# Nanobody design against a Stage 0 sporulation protein A homolog

The chemical problem at this site is a mixed surface: bulky hydrophobic side chains lie among charged residues and loop backbone. A binder has to cover the nonpolar area without burying polar groups that have no partner. The target is a Stage 0 sporulation protein A homolog from Thermoanaerobacteraceae, possibly a single domain of it, and the binder is a 123-residue nanobody.

Target sequence: MSYILVIDDEPLICWLVEEALRESGYRVKTAPDWQKGLSLAREEAPALVLVDLKLPGKSGVAVLDELARLAPGVPGVLITGEPGEVSVPQAAFVLRKPFDLSDLRRLVQEMVPLSGKP

Starting nanobody: QVQLVETGGGLVQAGGSLRLSCVASGGIPSSYVVGWFRQAPGKERDFVAGIRISTGSTYYQDSVKGRFTISRDNAKNTVYLQMNSLKPEDTAVYYCKALPFESIFSDSADDVWGRGTLVTVSS

The predicted pose of the binder on its target:
Amino acid sequence: MSYILVIDDEPLICWLVEEALRESGYRVKTAPDWQKGLSLAREEAPALVLVDLKLPGKSGVAVLDELARLAPGVPGVLITGEPGEVSVPQAAFVLRKPFDLSDLRRLVQEMVPLSGKP
Amino acid sequence: QVQLVETGGGLVQAGGSLRLSCVASGGIPSSYVVGWFRQAPGKERDFVAGIRISTGSTYYQDSVKGRFTISRDNAKNTVYLQMNSLKPEDTAVYYCKALPFESIFSDSADDVWGRGTLVTVSS
Repeated sequence: MSYILVIDDEPLICWLVEEALRESGYRVKTAPDWQKGLSLAREEAPALVLVDLKLPGKSGVAVLDELARLAPGVPGVLITGEPGEVSVPQAAFVLRKPFDLSDLRRLVQEMVPLSGKP
Repeated sequence: QVQLVETGGGLVQAGGSLRLSCVASGGIPSSYVVGWFRQAPGKERDFVAGIRISTGSTYYQDSVKGRFTISRDNAKNTVYLQMNSLKPEDTAVYYCKALPFESIFSDSADDVWGRGTLVTVSS
């Protein structure tokens, strides 16, 4: 089972999302910026990417576009605090802030089931 | 709701050390995360370090990693921030905040910050 990649410039989000997902049994890598995130994906393709819409210097949508070229077939979840309906064809799912970590765990389990899960 | 008071700030020369305390009058539930934040004049409040009360798991902003240590003393309902090798850029008002782990990114009705404790690092 490959890892879950989290790309977010907010250290608190990276830390606690990693904690929650590791407690559910996933391997997790975090990146504070889009450059590190893409570097990690190049080194080892993730099973899923969670990326913030607003990153310094680049939108999360643009990161998903680059990931589609670098690691084809890897699903992406876009995390956004933007109000209203957001349609992002590059994302398999749009997770809106505010969110509970339990909802995040449920989403990841649905998208990347752990072995033997019914 | 957890009420916290920050103490331990002061004036210190570059290279010096300070220990900040975040004291909870009613205790800190094990399901909580305590974070230290800082705000320099004219800047946004930045995360510095955090600790999960239940596990002792810690995290540090890159700029303080190796210099700052967050720890807890559950008997005293206190979380500490030990700050070593202080630099002038560490000058800020430091705040602590405690939030439930599961709902830390959810819609919280309690977004109140304390007065903080001022740390001034002179060159």

All structures and binding outcomes here are computed, not measured. Numbering is sequential along each chain and follows no antibody scheme.

At the start, the binder's V33, R52, S57 and Y59 gather around target W15, with R52 also reaching target E19 and E23. CDR3 residues F101, I104 and F105 cover target L16 and its hydrophobic surroundings. Each variant makes swaps in the binder and is compared with the parent sequence, the best design up to that point.

## 1. G50N + T58L

The modelled interface deteriorates sharply. In CDR2, G50 only grazes target W15, whereas N50 presses against target L12 and W15. L58, like the threonine it replaces, hardly reaches W15. An amide wedged against nonpolar side chains is a plausible cost, though the two swaps are not separated.

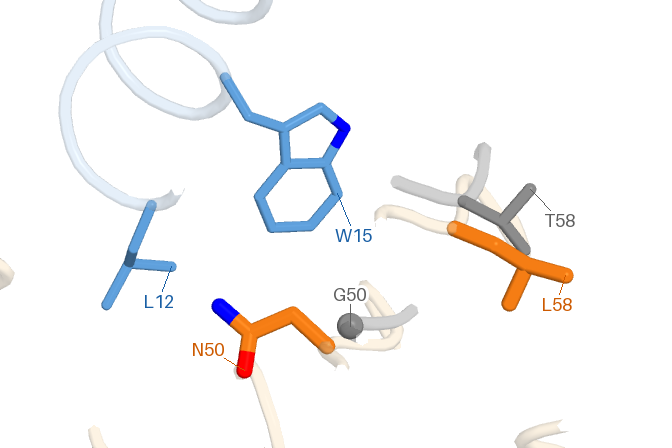
G50N + T58L near target L12 and W15, with old side chains in gray, new ones in orange and target residues in blue. Each close-up shows one of several predicted models, with close polar atoms joined by dashes; the text follows the consensus of the predictions, so the two can differ.

## 2. R52K + Y59F

This variant scores below the parent sequence. R52 in CDR2 lies against target W15 and E19 and forms salt bridges with E19 and E23, while K52 keeps only the bridge to E23. F59 retains the tyrosine's contacts with target P11 and W15. Position 52 is therefore the likelier cause, since lysine has the charge but lacks arginine's broad, flat guanidinium group.

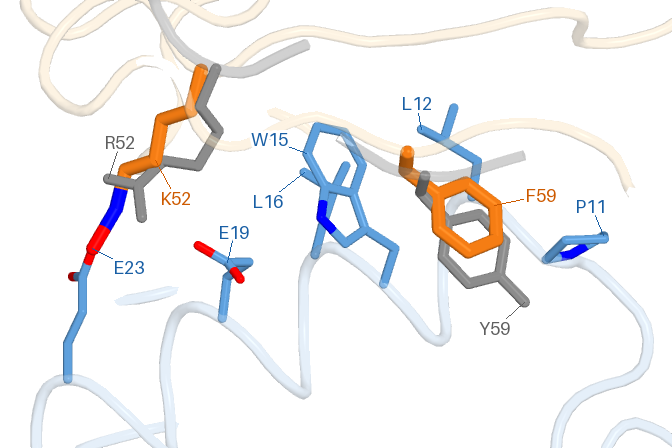
R52K + Y59F with target P11, L12, W15, L16, E19 and E23.

## 3. G50S + R52G

The predicted loss is large. The variant cannot be placed reliably on the target, so its contacts are unknown. Glycine at 52 removes the side chain that paired with target E19 and E23, and serine at 50 adds a hydroxyl where the parent sequence sits near target W15. Either could contribute.

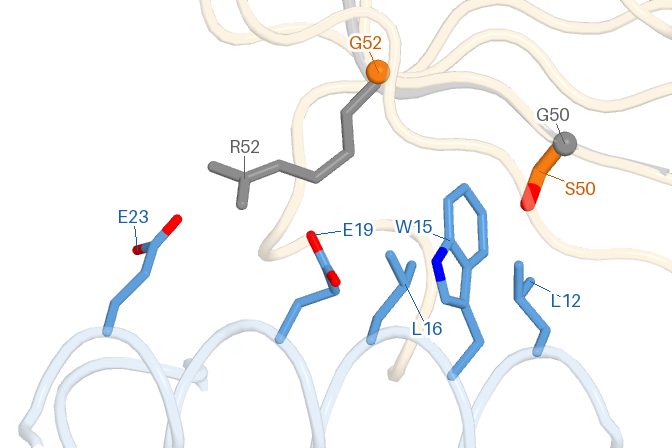
G50S + R52G laid onto the earlier design's pose, with target L12, W15, L16, E19 and E23.

## 4. S31N + S103N

The modelled interface improves, and this variant becomes the parent sequence. Neither serine nor asparagine at CDR1 position 31 has a stable target contact, and both only skim target D100 at CDR3 position 103. The changes appear nearby: binder I104 gains target I13 and L101, and F105 trades target L16 for V17. CDR3 may be settling differently, but the swapped residues' own contacts do not explain the gain.

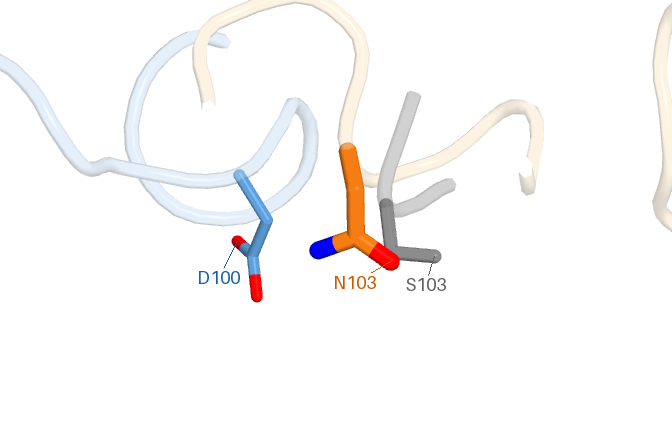
S103N beside target D100.

## 5. V33I + S106G

The result is a predicted loss. V33 in CDR1 rests against target W15 and L16, but the larger I33 makes only a glancing contact with L16. In CDR3, G106 forms a backbone hydrogen bond with target F99, which S106 only brushes in the parent sequence. Isoleucine may fit less well than valine here, although the glycine could also loosen the loop.

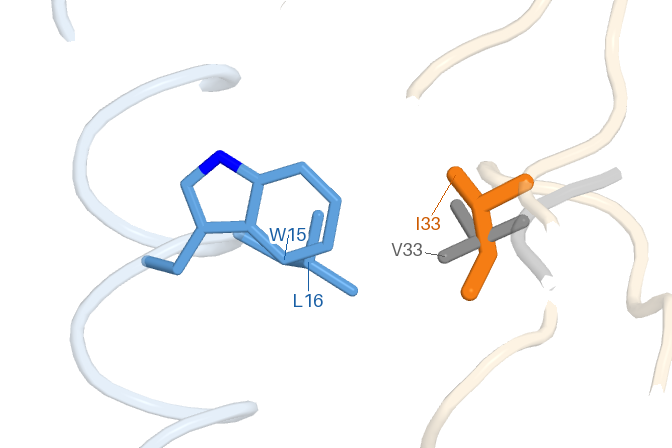
V33I with target W15 and L16.

## 6. Y59K + D110Y

This pair scores above the parent sequence and replaces it. Y59 in CDR2 contacts target W15, and K59 covers both P11 and W15, as the long aliphatic stem of lysine allows. In CDR3, D110 has no lasting contact, while Y110 just reaches target L12. Both swaps also make the binder less negative, which may suit the acidic residues at the site. Neither can be credited alone.

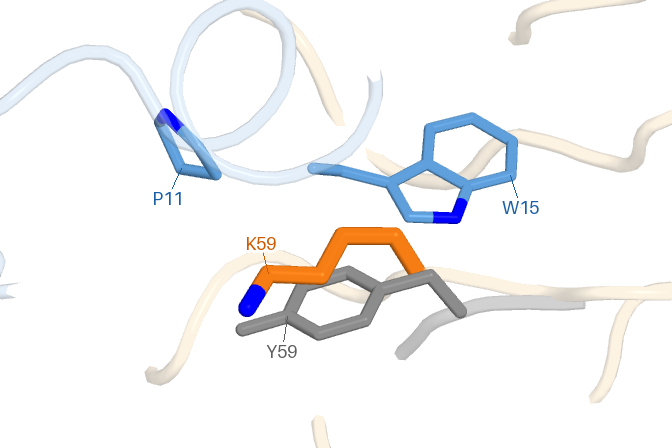
Y59K with target P11 and W15.

## 7. G50V + S106T

The modelled interface deteriorates. V50 meets target L12 and W15, but binder V33 loses W15 and L16, and framework residue F37 loses L12. T106 stays at the fringe of the interface, much like serine. Even a nonpolar side chain at 50 seems to displace existing packing.

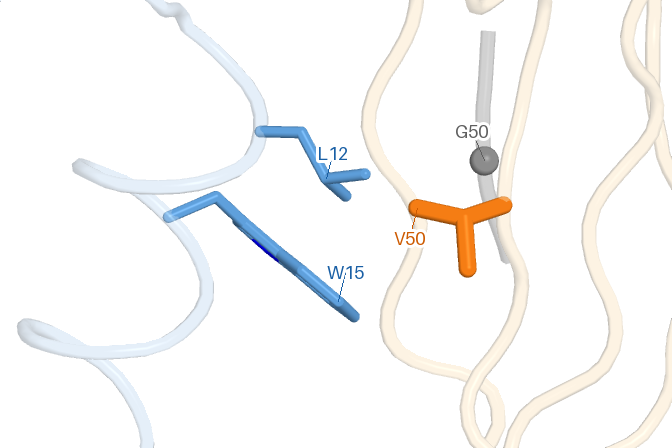
G50V with target L12 and W15.

## 8. G50N + N103D

This variant scores far below the parent sequence. No dependable binding pose emerges. In the parent sequence, N103 now hydrogen-bonds to target D100, so aspartate would put like charges side by side. N50 also brings back the amide of variant 1, leaving two plausible causes.

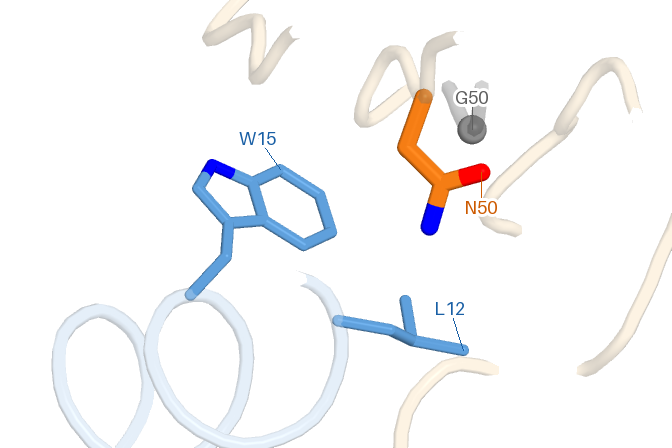
G50N with target L12 and W15.

## 9. I51V + T58L

The prediction is essentially unchanged, and the parent sequence stays. Both CDR2 positions have only marginal contact with target W15 before and after. Binder R52 loses packing against target W15, L16 and E19 without an evident penalty. Since T58L is tolerated here, G50N becomes the stronger suspect in variant 1.

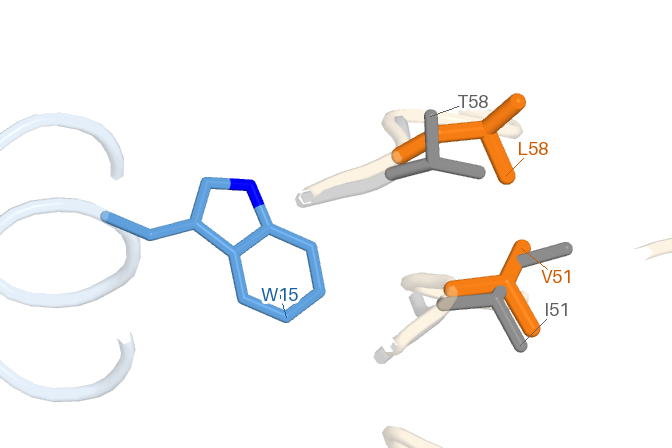
I51V + T58L beside target W15.

## 10. G50I + N103G

A large predicted loss follows. Like valine, I50 contacts target L12 and W15 while binder V33 and F37 lose their hold on that patch. G103 also gives up the hydrogen bond to target D100. Crowding in CDR2 and a missing polar contact in CDR3 may add together.

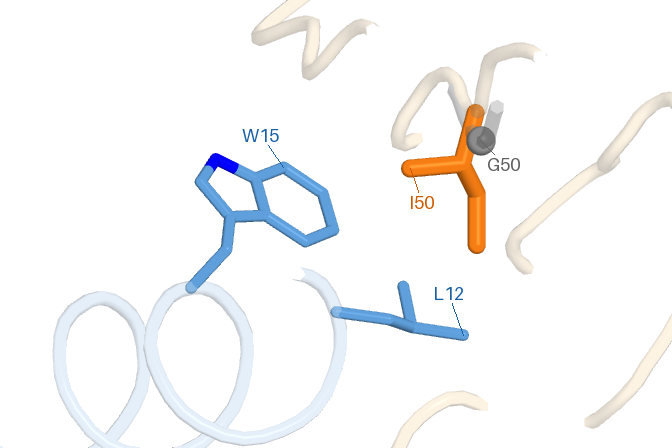
G50I with target L12 and W15.

## 11. G50V + R52Y

The modelled interface deteriorates badly. V50 again pushes up to target L12 and W15. Y52 lies against target W15 and E23 and hydrogen-bonds to E23, but a neutral ring cannot reproduce arginine's salt bridges to E19 and E23. The loss exceeds that of variant 7, which shares G50V and the same parent sequence, suggesting an added cost from removing the arginine.

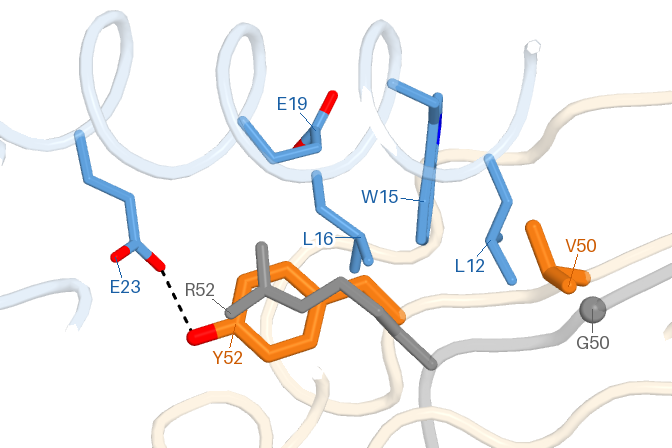
G50V + R52Y with target L12, W15, L16, E19 and E23.

## 12. F105Q + Y110V

These CDR3 swaps score below the parent sequence. F105 nestles among target L12, I13, L16, F99 and L101 and makes a backbone hydrogen bond with F99. Q105 merely brushes target K97 and P98, and V110 loses the tyrosine's faint contact with L12. Binder I104 picks up target I13 and F99, including the backbone bond, but this apparently cannot replace a buried aromatic ring.

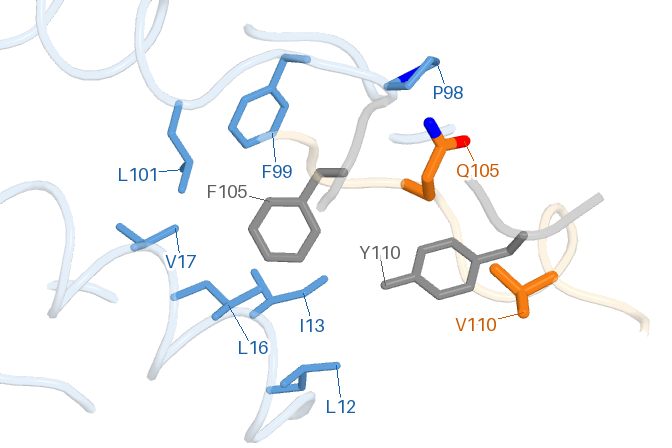
F105Q + Y110V with target L12, I13, L16, V17, P98, F99 and L101.

## 13. I28L + D111S

The outcome is a predicted gain, and the variant becomes the parent sequence. Neither CDR1 position 28 nor CDR3 position 111 has a persistent target contact before or after. Elsewhere, binder I104 gains target I13 and F105 gains V17 and I79, while binder R52 and F101 lose packing against target E19. Any effect is probably indirect, perhaps through loop shape or the removal of a negative charge.

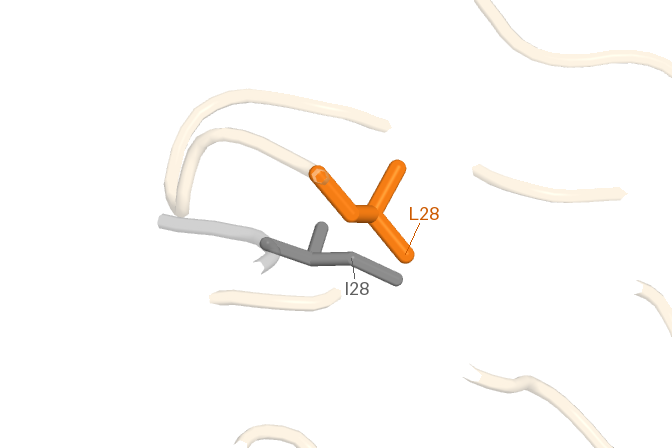
I28L, with no target residue close enough to be drawn.

## 14. S54A + L99I

The variant scores about level with the parent sequence and is not kept. Binder positions 54 in CDR2 and 99 in CDR3 make no consistent target contact with either the old or the new side chains. That fits the neutral result for two conservative swaps.

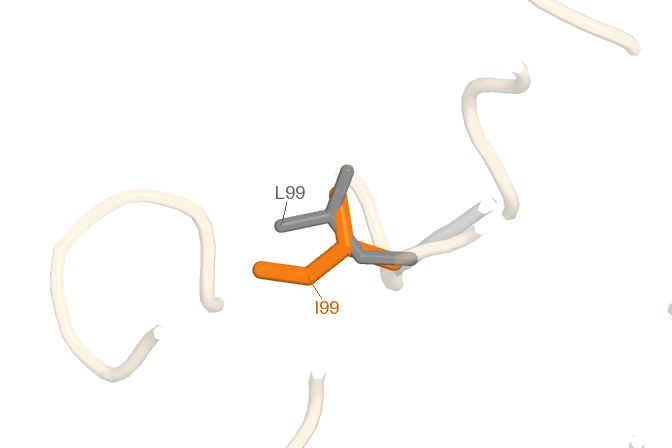
L99I, with no target residue near enough to be shown.

## 15. I51G + R52Q

The predicted loss is severe. Q52 keeps arginine's packing against target W15 and L16 but lacks the salt bridges to E19 and E23. G51, like isoleucine, scarcely meets W15, though it may make CDR2 more flexible. The pose shifts: binder D107 gains a salt bridge with target K97, while V33 loses target W15 and F101 loses L16 and A20. The lost charge pairs may have helped hold the nanobody in place.

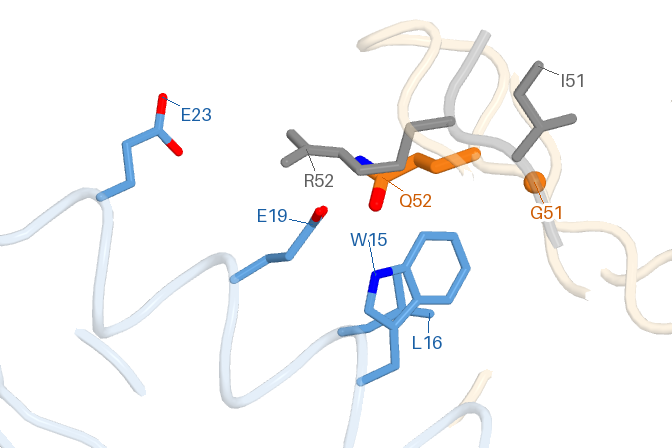
I51G + R52Q with target W15, L16, E19 and E23.

## The final design and what the target favors

The best design is variant 13, which carries I28L + S31N + Y59K + S103N + D110Y + D111S. It scores far above the starting nanobody, and its interface is predicted with confidence.

Final sequence: QVQLVETGGGLVQAGGSLRLSCVASGGLPSNYVVGWFRQAPGKERDFVAGIRISTGSTKYQDSVKGRFTISRDNAKNTVYLQMNSLKPEDTAVYYCKALPFENIFSDSAYSVWGRGTLVTVSS

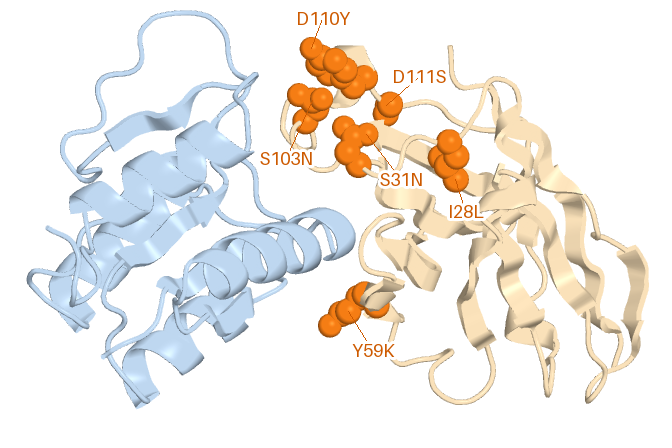
The final complex, with the target in pale blue, the binder in pale orange and side chains that differ from the start as orange spheres.

The predictions favor a hydrophobic CDR3. Binder F101 covers target L16, A20 and L101, I104 covers I13, L16 and L101, and F105 reaches I13, V17, I79, K97, F99 and L101. Polar residues border this core: binder E102 bonds to the backbone of target L101 and S102 and pairs with R105, while N103 hydrogen-bonds to D100.

Around target W15, the models favor valine at binder position 33, glycine at 50 and arginine at 52, which bridges to both E19 and E23. Binder F47 covers target P11 and L12, S57 hydrogen-bonds to E19, and lysine suits position 59 against W15. Every variant that changes G50 or R52 scores below its parent sequence, although each carries a second swap.

The predictions argue against filling the space at 50, replacing R52 even with lysine, making 105 polar, or putting an acid at 103 beside target D100. The predicted gains all come from pairs of swaps at the edge of the interface or beyond it, with the central residues left in place.